# Nanobody mutations against an N-acetyltransferase domain-containing protein

The starting design is a 118-residue nanobody (VHH), modelled against a helical stretch and nearby loops and strands of its target, an N-acetyltransferase domain-containing protein.

Target sequence: MLADGSHDIPPGKVVEVTTYLEMRRPPPARGGAMPEGCTIRHVTDPDPAWYRALFLRVGGADWLWFSRLRLSEAALGAAITDPGVEVYAVECQGRAEGLLELDSRDGESCELAYFGLTPALIGQGVGRALMNFAIERAFSRPITRFHVHTCQLDSPQALGFYRRAGFTPVRQSVEVSDDPRLTGDLPPEAGSHVPIFRP

Starting design: EVQLQESGGGLVQAGGSLRLSCAASGSISSSYILGWYRQAPGKQREVVAVINSGGRANYVDSVKGRFTISRDNAKNTVYLQMNSLKPEDTAVYYCNVLDPRRSQSTEWGKGTLVTVSS

Folding the sequences together gives this model.
Amino acid sequence: MLADGSHDIPPGKVVEVTTYLEMRRPPPARGGAMPEGCTIRHVTDPDPAWYRALFLRVGGADWLWFSRLRLSEAALGAAITDPGVEVYAVECQGRAEGLLELDSRDGESCELAYFGLTPALIGQGVGRALMNFAIERAFSRPITRFHVHTCQLDSPQALGFYRRAGFTPVRQSVEVSDDPRLTGDLPPEAGSHVPIFRP
Amino acid sequence: EVQLQESGGGLVQAGGSLRLSCAASGSISSSYILGWYRQAPGKQREVVAVINSGGRANYVDSVKGRFTISRDNAKNTVYLQMNSLKPEDTAVYYCNVLDPRRSQSTEWGKGTLVTVSS
Repeated sequence: MLADGSHDIPPGKVVEVTTYLEMRRPPPARGGAMPEGCTIRHVTDPDPAWYRALFLRVGGADWLWFSRLRLSEAALGAAITDPGVEVYAVECQGRAEGLLELDSRDGESCELAYFGLTPALIGQGVGRALMNFAIERAFSRPITRFHVHTCQLDSPQALGFYRRAGFTPVRQSVEVSDDPRLTGDLPPEAGSHVPIFRP
Repeated sequence: EVQLQESGGGLVQAGGSLRLSCAASGSISSSYILGWYRQAPGKQREVVAVINSGGRANYVDSVKGRFTISRDNAKNTVYLQMNSLKPEDTAVYYCNVLDPRRSQSTEWGKGTLVTVSS
């Protein structure tokens, strides 16, 4: 248990304050179609190099998403081709500009594992349309819980977006990790709003 | 917490075979990725093979066609069948359990030595 007080973080680390959210029933249907020129494609056998490039563009560069980037190519390939994992791309004008990953490996729940758009798609209703798709896809199986987590390193809009979609916060955690910009998982310029504290 | 124990290592002549086993003491989720890694003297630890919850395996190129990873979720055990062994396969072999969502807190076994004589 973390005691009240100030807790120093060693140099070379990043801290995440993570909020976990869940949805136990699909909410009433919302409007919001995918904009013209964009489609959602189920990527049934994703190439690890393609996945890493998209992951970096939707989350790594701005929001310090690093967990998939730390995996060996073999481990990443195993993860994204797992039969309980679904990878979708939002494609606009023939280019992938969004990533949706659903993880139903435990059978009774589905995790919204990754949900991200490049800056090119912000403010065009794509996020809402993609979330509508994700909710429908998750509850197409007999699950009892659809869940997601987000931290303060993510987009500042993320928590509100999930709550408006029908997710309810249920717990928090603090996590300390080696800074991915110091380990080489991300370039030093990633997440420029987050300072680097060198050991 | 999961504790991992490798077995089945030993000395074998080139062209021979060994079967490694790794038993977990404790609960592991069938959804985790199980793997075998190896470390030769003076080298970094490298991936050998991994297997996902559905049984799809991925291998480093140098072992494709010679090594086979498999899992038995009911016994909490992962196996590595190593055929057509070469002296360059000499290493300490480690099994591990990975939650690919976290990519940290990987559980490692203590290792088993495989020596392939020419």

Numbering is sequential along each chain, not by an antibody scheme. Binder residues I33, V47, V50 and N58 cover a patch formed by target A74, A78 and A79. Around it, binder S53 hydrogen-bonds to target D82, binder R56 pairs with target D45, and CDR3 reaches target R68, L71 and E111.

All structures, and all gains, losses or ties in binding, are computed rather than measured.

## S31->T and I33->L

Both mutations are in CDR1. S31 lies against target R105 and hydrogen-bonds to it through the backbone, while I33 rests on target A78 and A79. Carrying both, the binder is predicted to attach more firmly, and this mutant becomes the best design so far.

T31 keeps the same contacts, L33 adds target A75, and binder V50 and N58 touch more of the helix. Leucine may fit the small alanine side chains better, though this mutant alone cannot separate the two mutations.

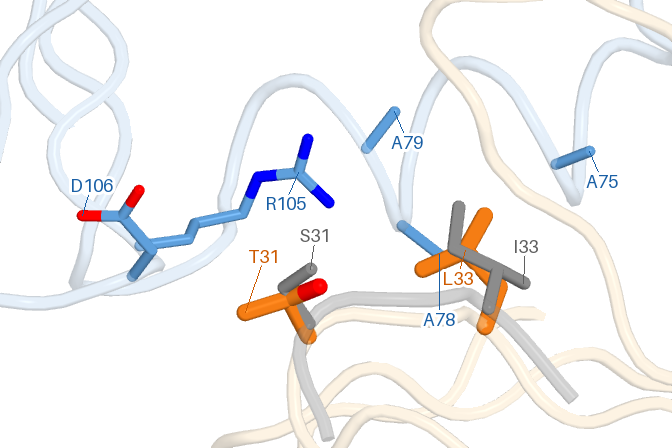
S31->T and I33->L, with old side chains in gray, new ones in orange, and target A75, A78, A79 and R105 in blue. Only one of the repeated predictions is pictured each time, with dashes for its possible hydrogen bonds; the description keeps to bonds found in a majority of the models.

## N58->F

In CDR2, N58 touches target A74, G77 and A78 and hydrogen-bonds to the A78 backbone. The modelled interface with N58->F is better than that of the best design so far, and the mutation is kept.

F58 covers the same residues and extends to target T81, although the hydrogen bond is lost and binder V47 leaves target A74. Glycine and alanine leave a helix face flat and open, which probably suits a broad aromatic ring.

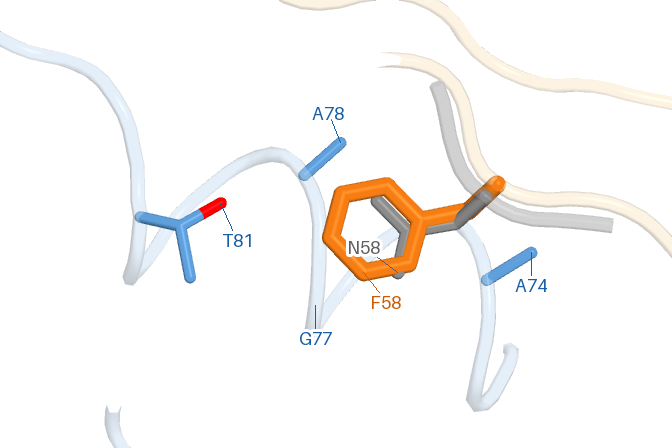
N58->F beside target A74, G77, A78 and T81.

## Q104->E

Q104, in CDR3, hydrogen-bonds to target S177 at this stage. The model gives unaltered binding for Q104->E, and the mutation is not kept.

E104 has no lasting contact with the target. The lost hydrogen bond apparently contributes little, as is common where water can take a partner's place.

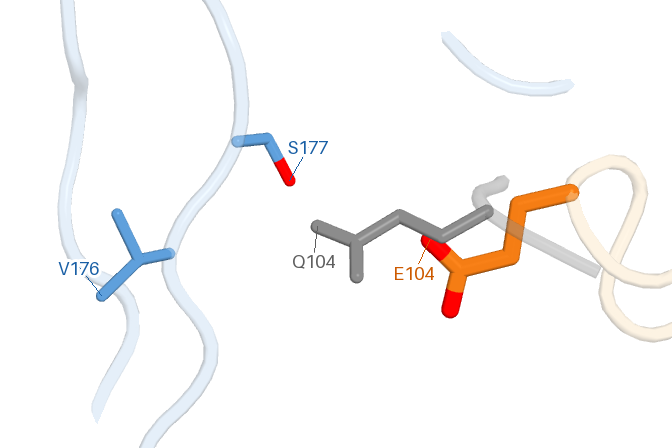
Q104->E with target V176 and S177.

## T31->S

This mutation restores the starting serine in CDR1, where T31 lies against target R105 and makes a backbone hydrogen bond to it. The predicted result is that binding is unaffected, so T31 stays.

S31 makes both contacts too, and binder S103 picks up target S67. The threonine methyl seems dispensable, which points to I33->L as the likely source of the first mutant's gain.

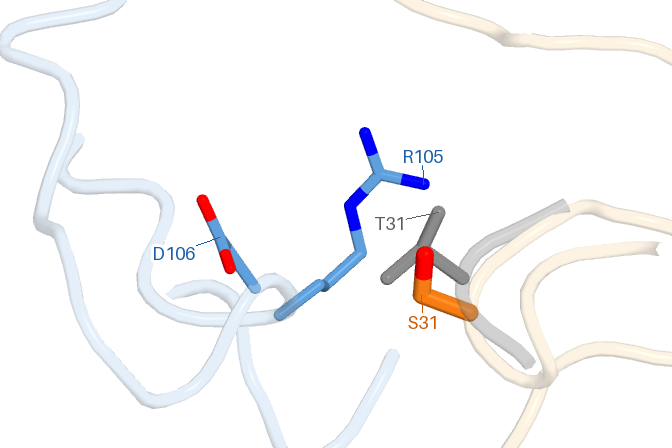
T31->S with target R105 and D106.

## Y32->P and F58->I

Y32 in CDR1 only grazes target R105, while F58 in CDR2 spans target A74, G77, A78 and T81. With both mutations in place, the binder is expected to underperform the best design so far, and neither is kept.

P32 makes no steady contact, and I58 falls short of target T81. New hydrogen bonds from binder T31 and G54 do not make up the difference. The cost could come from losing the ring, from proline constraining CDR1, or from both.

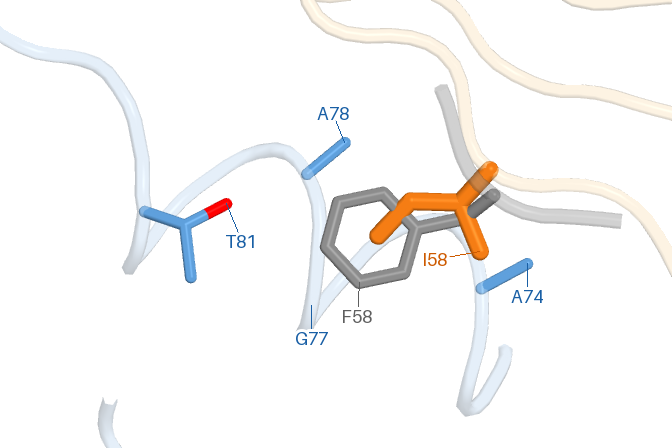
F58->I beside target A74, G77, A78 and T81.

## G54->L and R101->L

G54 in CDR2 sits just within reach of target D82 and P83. R101 in CDR3 forms a salt bridge with target E111, touches target A113 and Y114, and hydrogen-bonds to the latter. Predicted affinity declines sharply from the best design so far, and the pair is dropped.

The mutant cannot be placed reliably on the target, so there are no new contacts to read. Leucine might crowd the CDR2 turn at position 54, and it removes a charge pair at position 101, but neither effect is isolated.

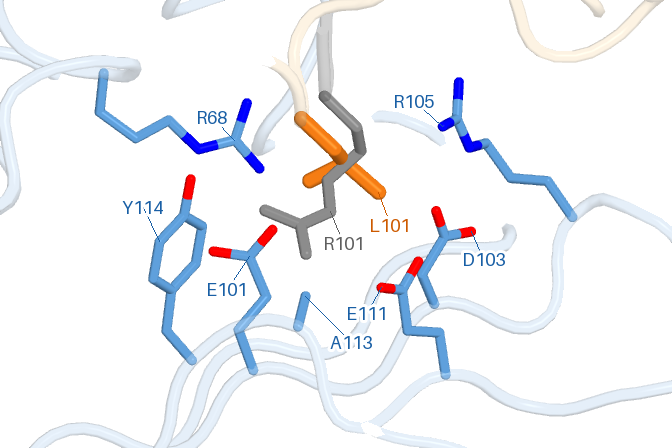
R101->L among target D103, R105, E111, A113 and Y114.

## T106->L

T106 lies late in CDR3 and has no consistent contact with the target. Carrying T106->L, the binder is expected to attach more firmly, and the mutant becomes the best design so far.

L106 also stays off the target, so direct contact does not explain the gain. Elsewhere, binder L98 gains target L71, binder S103 gains target S67 and a hydrogen bond to target R68, and binder L33 loses target A75. The leucine may act indirectly by adjusting how CDR3 sits.

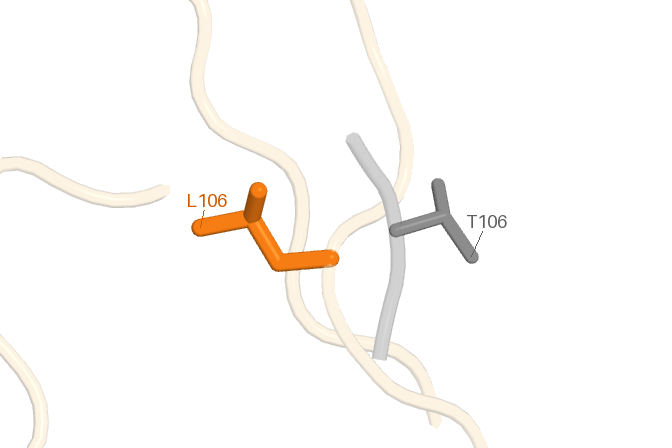
T106->L, with no target residue near enough to be drawn.

## S53->A

S53 in CDR2 hydrogen-bonds to target D82 through both its backbone and its hydroxyl. The computed interface with S53->A is about as good as that of the best design so far, which keeps S53.

A53 retains the backbone bond, and binder L33 regains target A75. The hydroxyl therefore seems to add little.

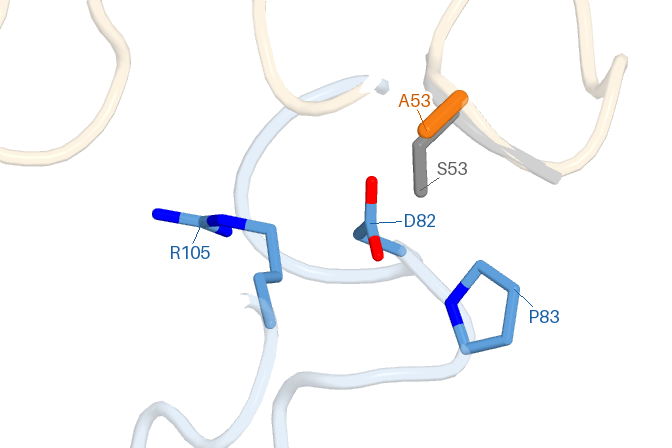
S53->A with target D82, P83 and R105.

## L33->F and V50->S

L33 in CDR1 rests on target A78 and A79, and V50 in CDR2 on target A74, A75 and A78. With these mutations in place, the binder is predicted to fall far short of the best design so far, and both are discarded.

No dependable binding pose emerges. Phenylalanine may be too bulky this close to the helix, and serine would put a small polar group against nonpolar alanines. Either or both could be responsible.

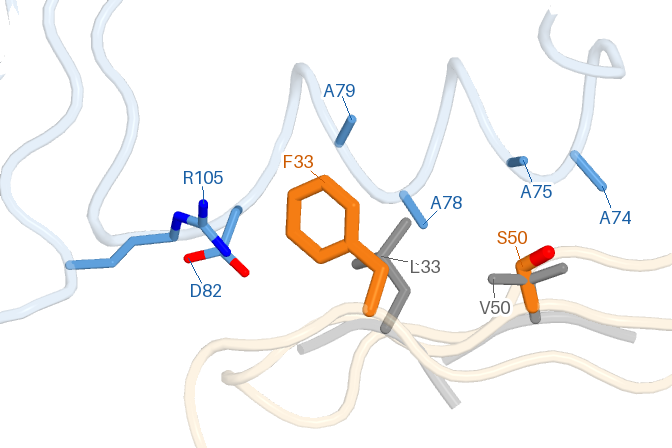
L33->F and V50->S with target A74, A75, A78 and A79.

## P100->I

P100 in CDR3 touches target R105, and its backbone hydrogen-bonds to target R68. Computed affinity for P100->I declines from the best design so far, so proline stays.

I100 keeps both contacts and adds target A79, but binder S103 loses its hydrogen bond to target R68. Proline's rigid ring may hold CDR3 in a shape that matters more than the added contact.

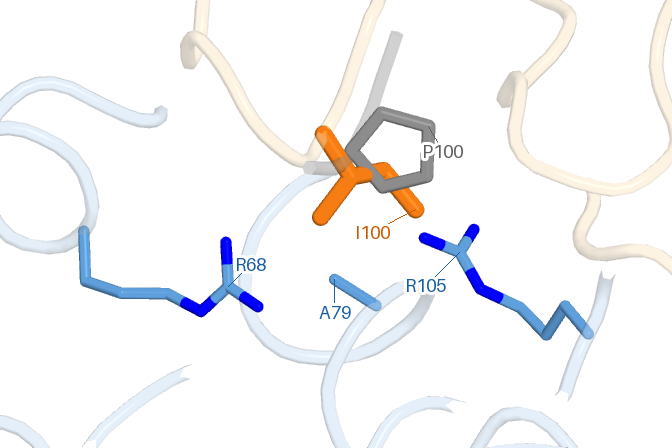
P100->I with target R68, A79 and R105.

## Q104->E

This CDR3 mutation is now made in the design carrying L106, where Q104 has no stable partner on the target. The model shows essentially unaltered binding, and Q104 remains.

E104 finds no partner either. Both results suggest that this position lies outside the working interface.

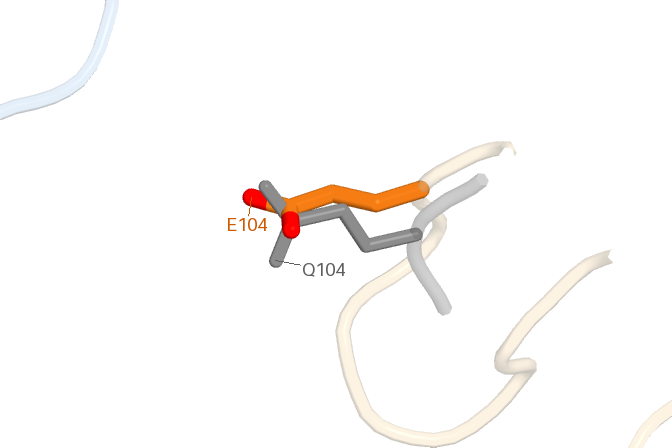
Q104->E, with no target residue close enough to show.

## R102->G

R102 in CDR3 only brushes target S67. The prediction for R102->G comes down to poorer binding, and the mutation is set aside.

G102 makes only marginal contact with target L71. Its neighbours change more: binder R101 loses a salt bridge to target D103, along with an unfavorable approach to target R105, and binder S103 loses its bond to target R68. Glycine's flexibility may loosen the loop that positions them.

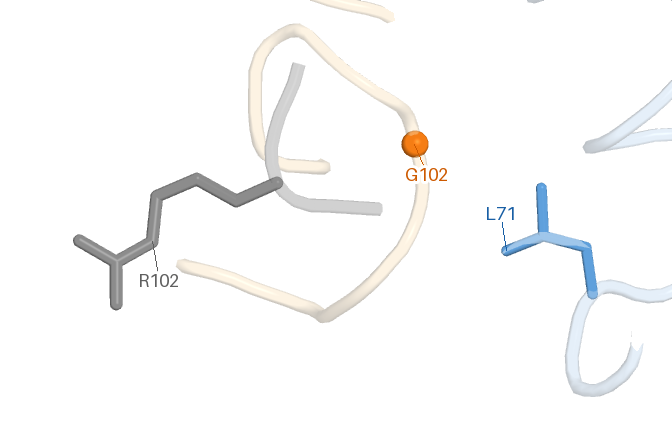
R102->G near target L71, with the old binder laid onto the new pose.

## G54->K

G54 sits in the CDR2 turn, in slight contact with target D82 and P83. Carrying G54->K, the binder is predicted to attach less firmly, so glycine is retained.

K54 leans on target P83, but binder S53 loses its backbone hydrogen bond to target D82. A long side chain probably distorts the turn, which would also fit the earlier mutant containing G54->L.

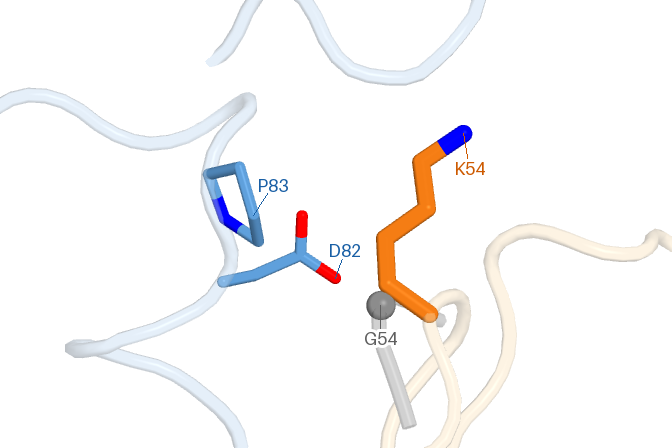
G54->K beside target D82 and P83.

## F58->Q

F58 in CDR2 lies across target A74, G77, A78 and T81. The predicted interface with F58->Q is worse than that of the best design so far, and F58 stays.

Like asparagine and isoleucine here, Q58 misses target T81, and several CDR3 contacts also rearrange. A flexible polar side chain probably covers this flat surface less well than the ring does.

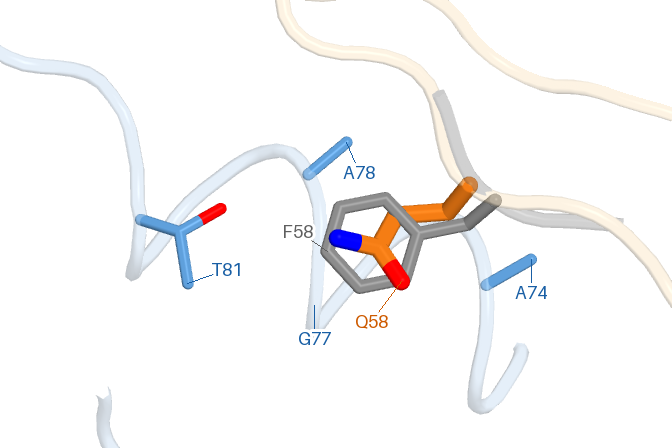
F58->Q beside target A74, G77, A78 and T81.

## P100->Y and R101->D

In CDR3, P100 contacts target R68 and R105. R101 now forms salt bridges with target D103, D106 and E111, close to the like charge of target R105. With both mutations, the model gives impaired binding, and neither is carried forward.

Y100 spreads over target R68, A79, V85, D103 and R105 and hydrogen-bonds to target R68 and E101. Binder D101, however, loses the salt bridges and brings a negative charge near target E111. Charge reversal is a plausible cause, though losing the proline may also contribute.

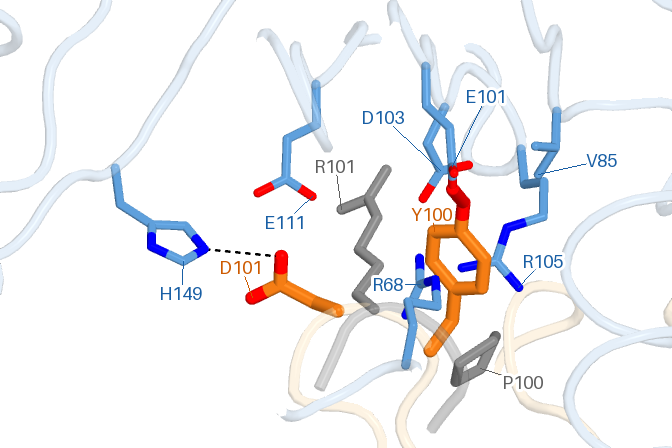
P100->Y and R101->D among target R68, V85, E101, D103, R105 and E111.

## The resulting design

The best design overall carries S31->T, I33->L, N58->F and T106->L. It is predicted to bind far better than the starting design, and its interface is modelled with confidence.

Final sequence: EVQLQESGGGLVQAGGSLRLSCAASGSISSTYLLGWYRQAPGKQREVVAVINSGGRAFYVDSVKGRFTISRDNAKNTVYLQMNSLKPEDTAVYYCNVLDPRRSQSLEWGKGTLVTVSS

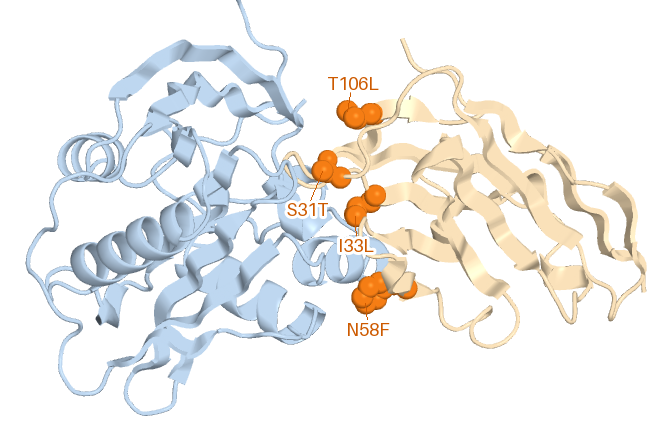
The whole final complex, with the target in pale blue, the binder in pale orange and the mutated side chains as orange spheres.

## What the target wants from a binder

The predictions favor nonpolar cover for the target helix from A74 to T81: leucine at binder position 33, valine at 50 and phenylalanine at 58. Beside it, they favor a CDR2 turn with glycine at 54 and a backbone hydrogen bond from position 53 to target D82. In CDR3 they favor proline at 100, arginine at 102 and leucine at 106, probably for loop shape. Binder R101 appears to suit the acidic target residues D103, D106 and E111, although it is never mutated alone.

Serine or threonine at binder position 31, serine or alanine at 53, and glutamine or glutamate at 104 do about equally well. The predictions argue against removing the ring at 58, placing a long side chain at 54, or loosening CDR3 at 100 or 102. The largest predicted losses come from L33->F with V50->S and from G54->L with R101->L.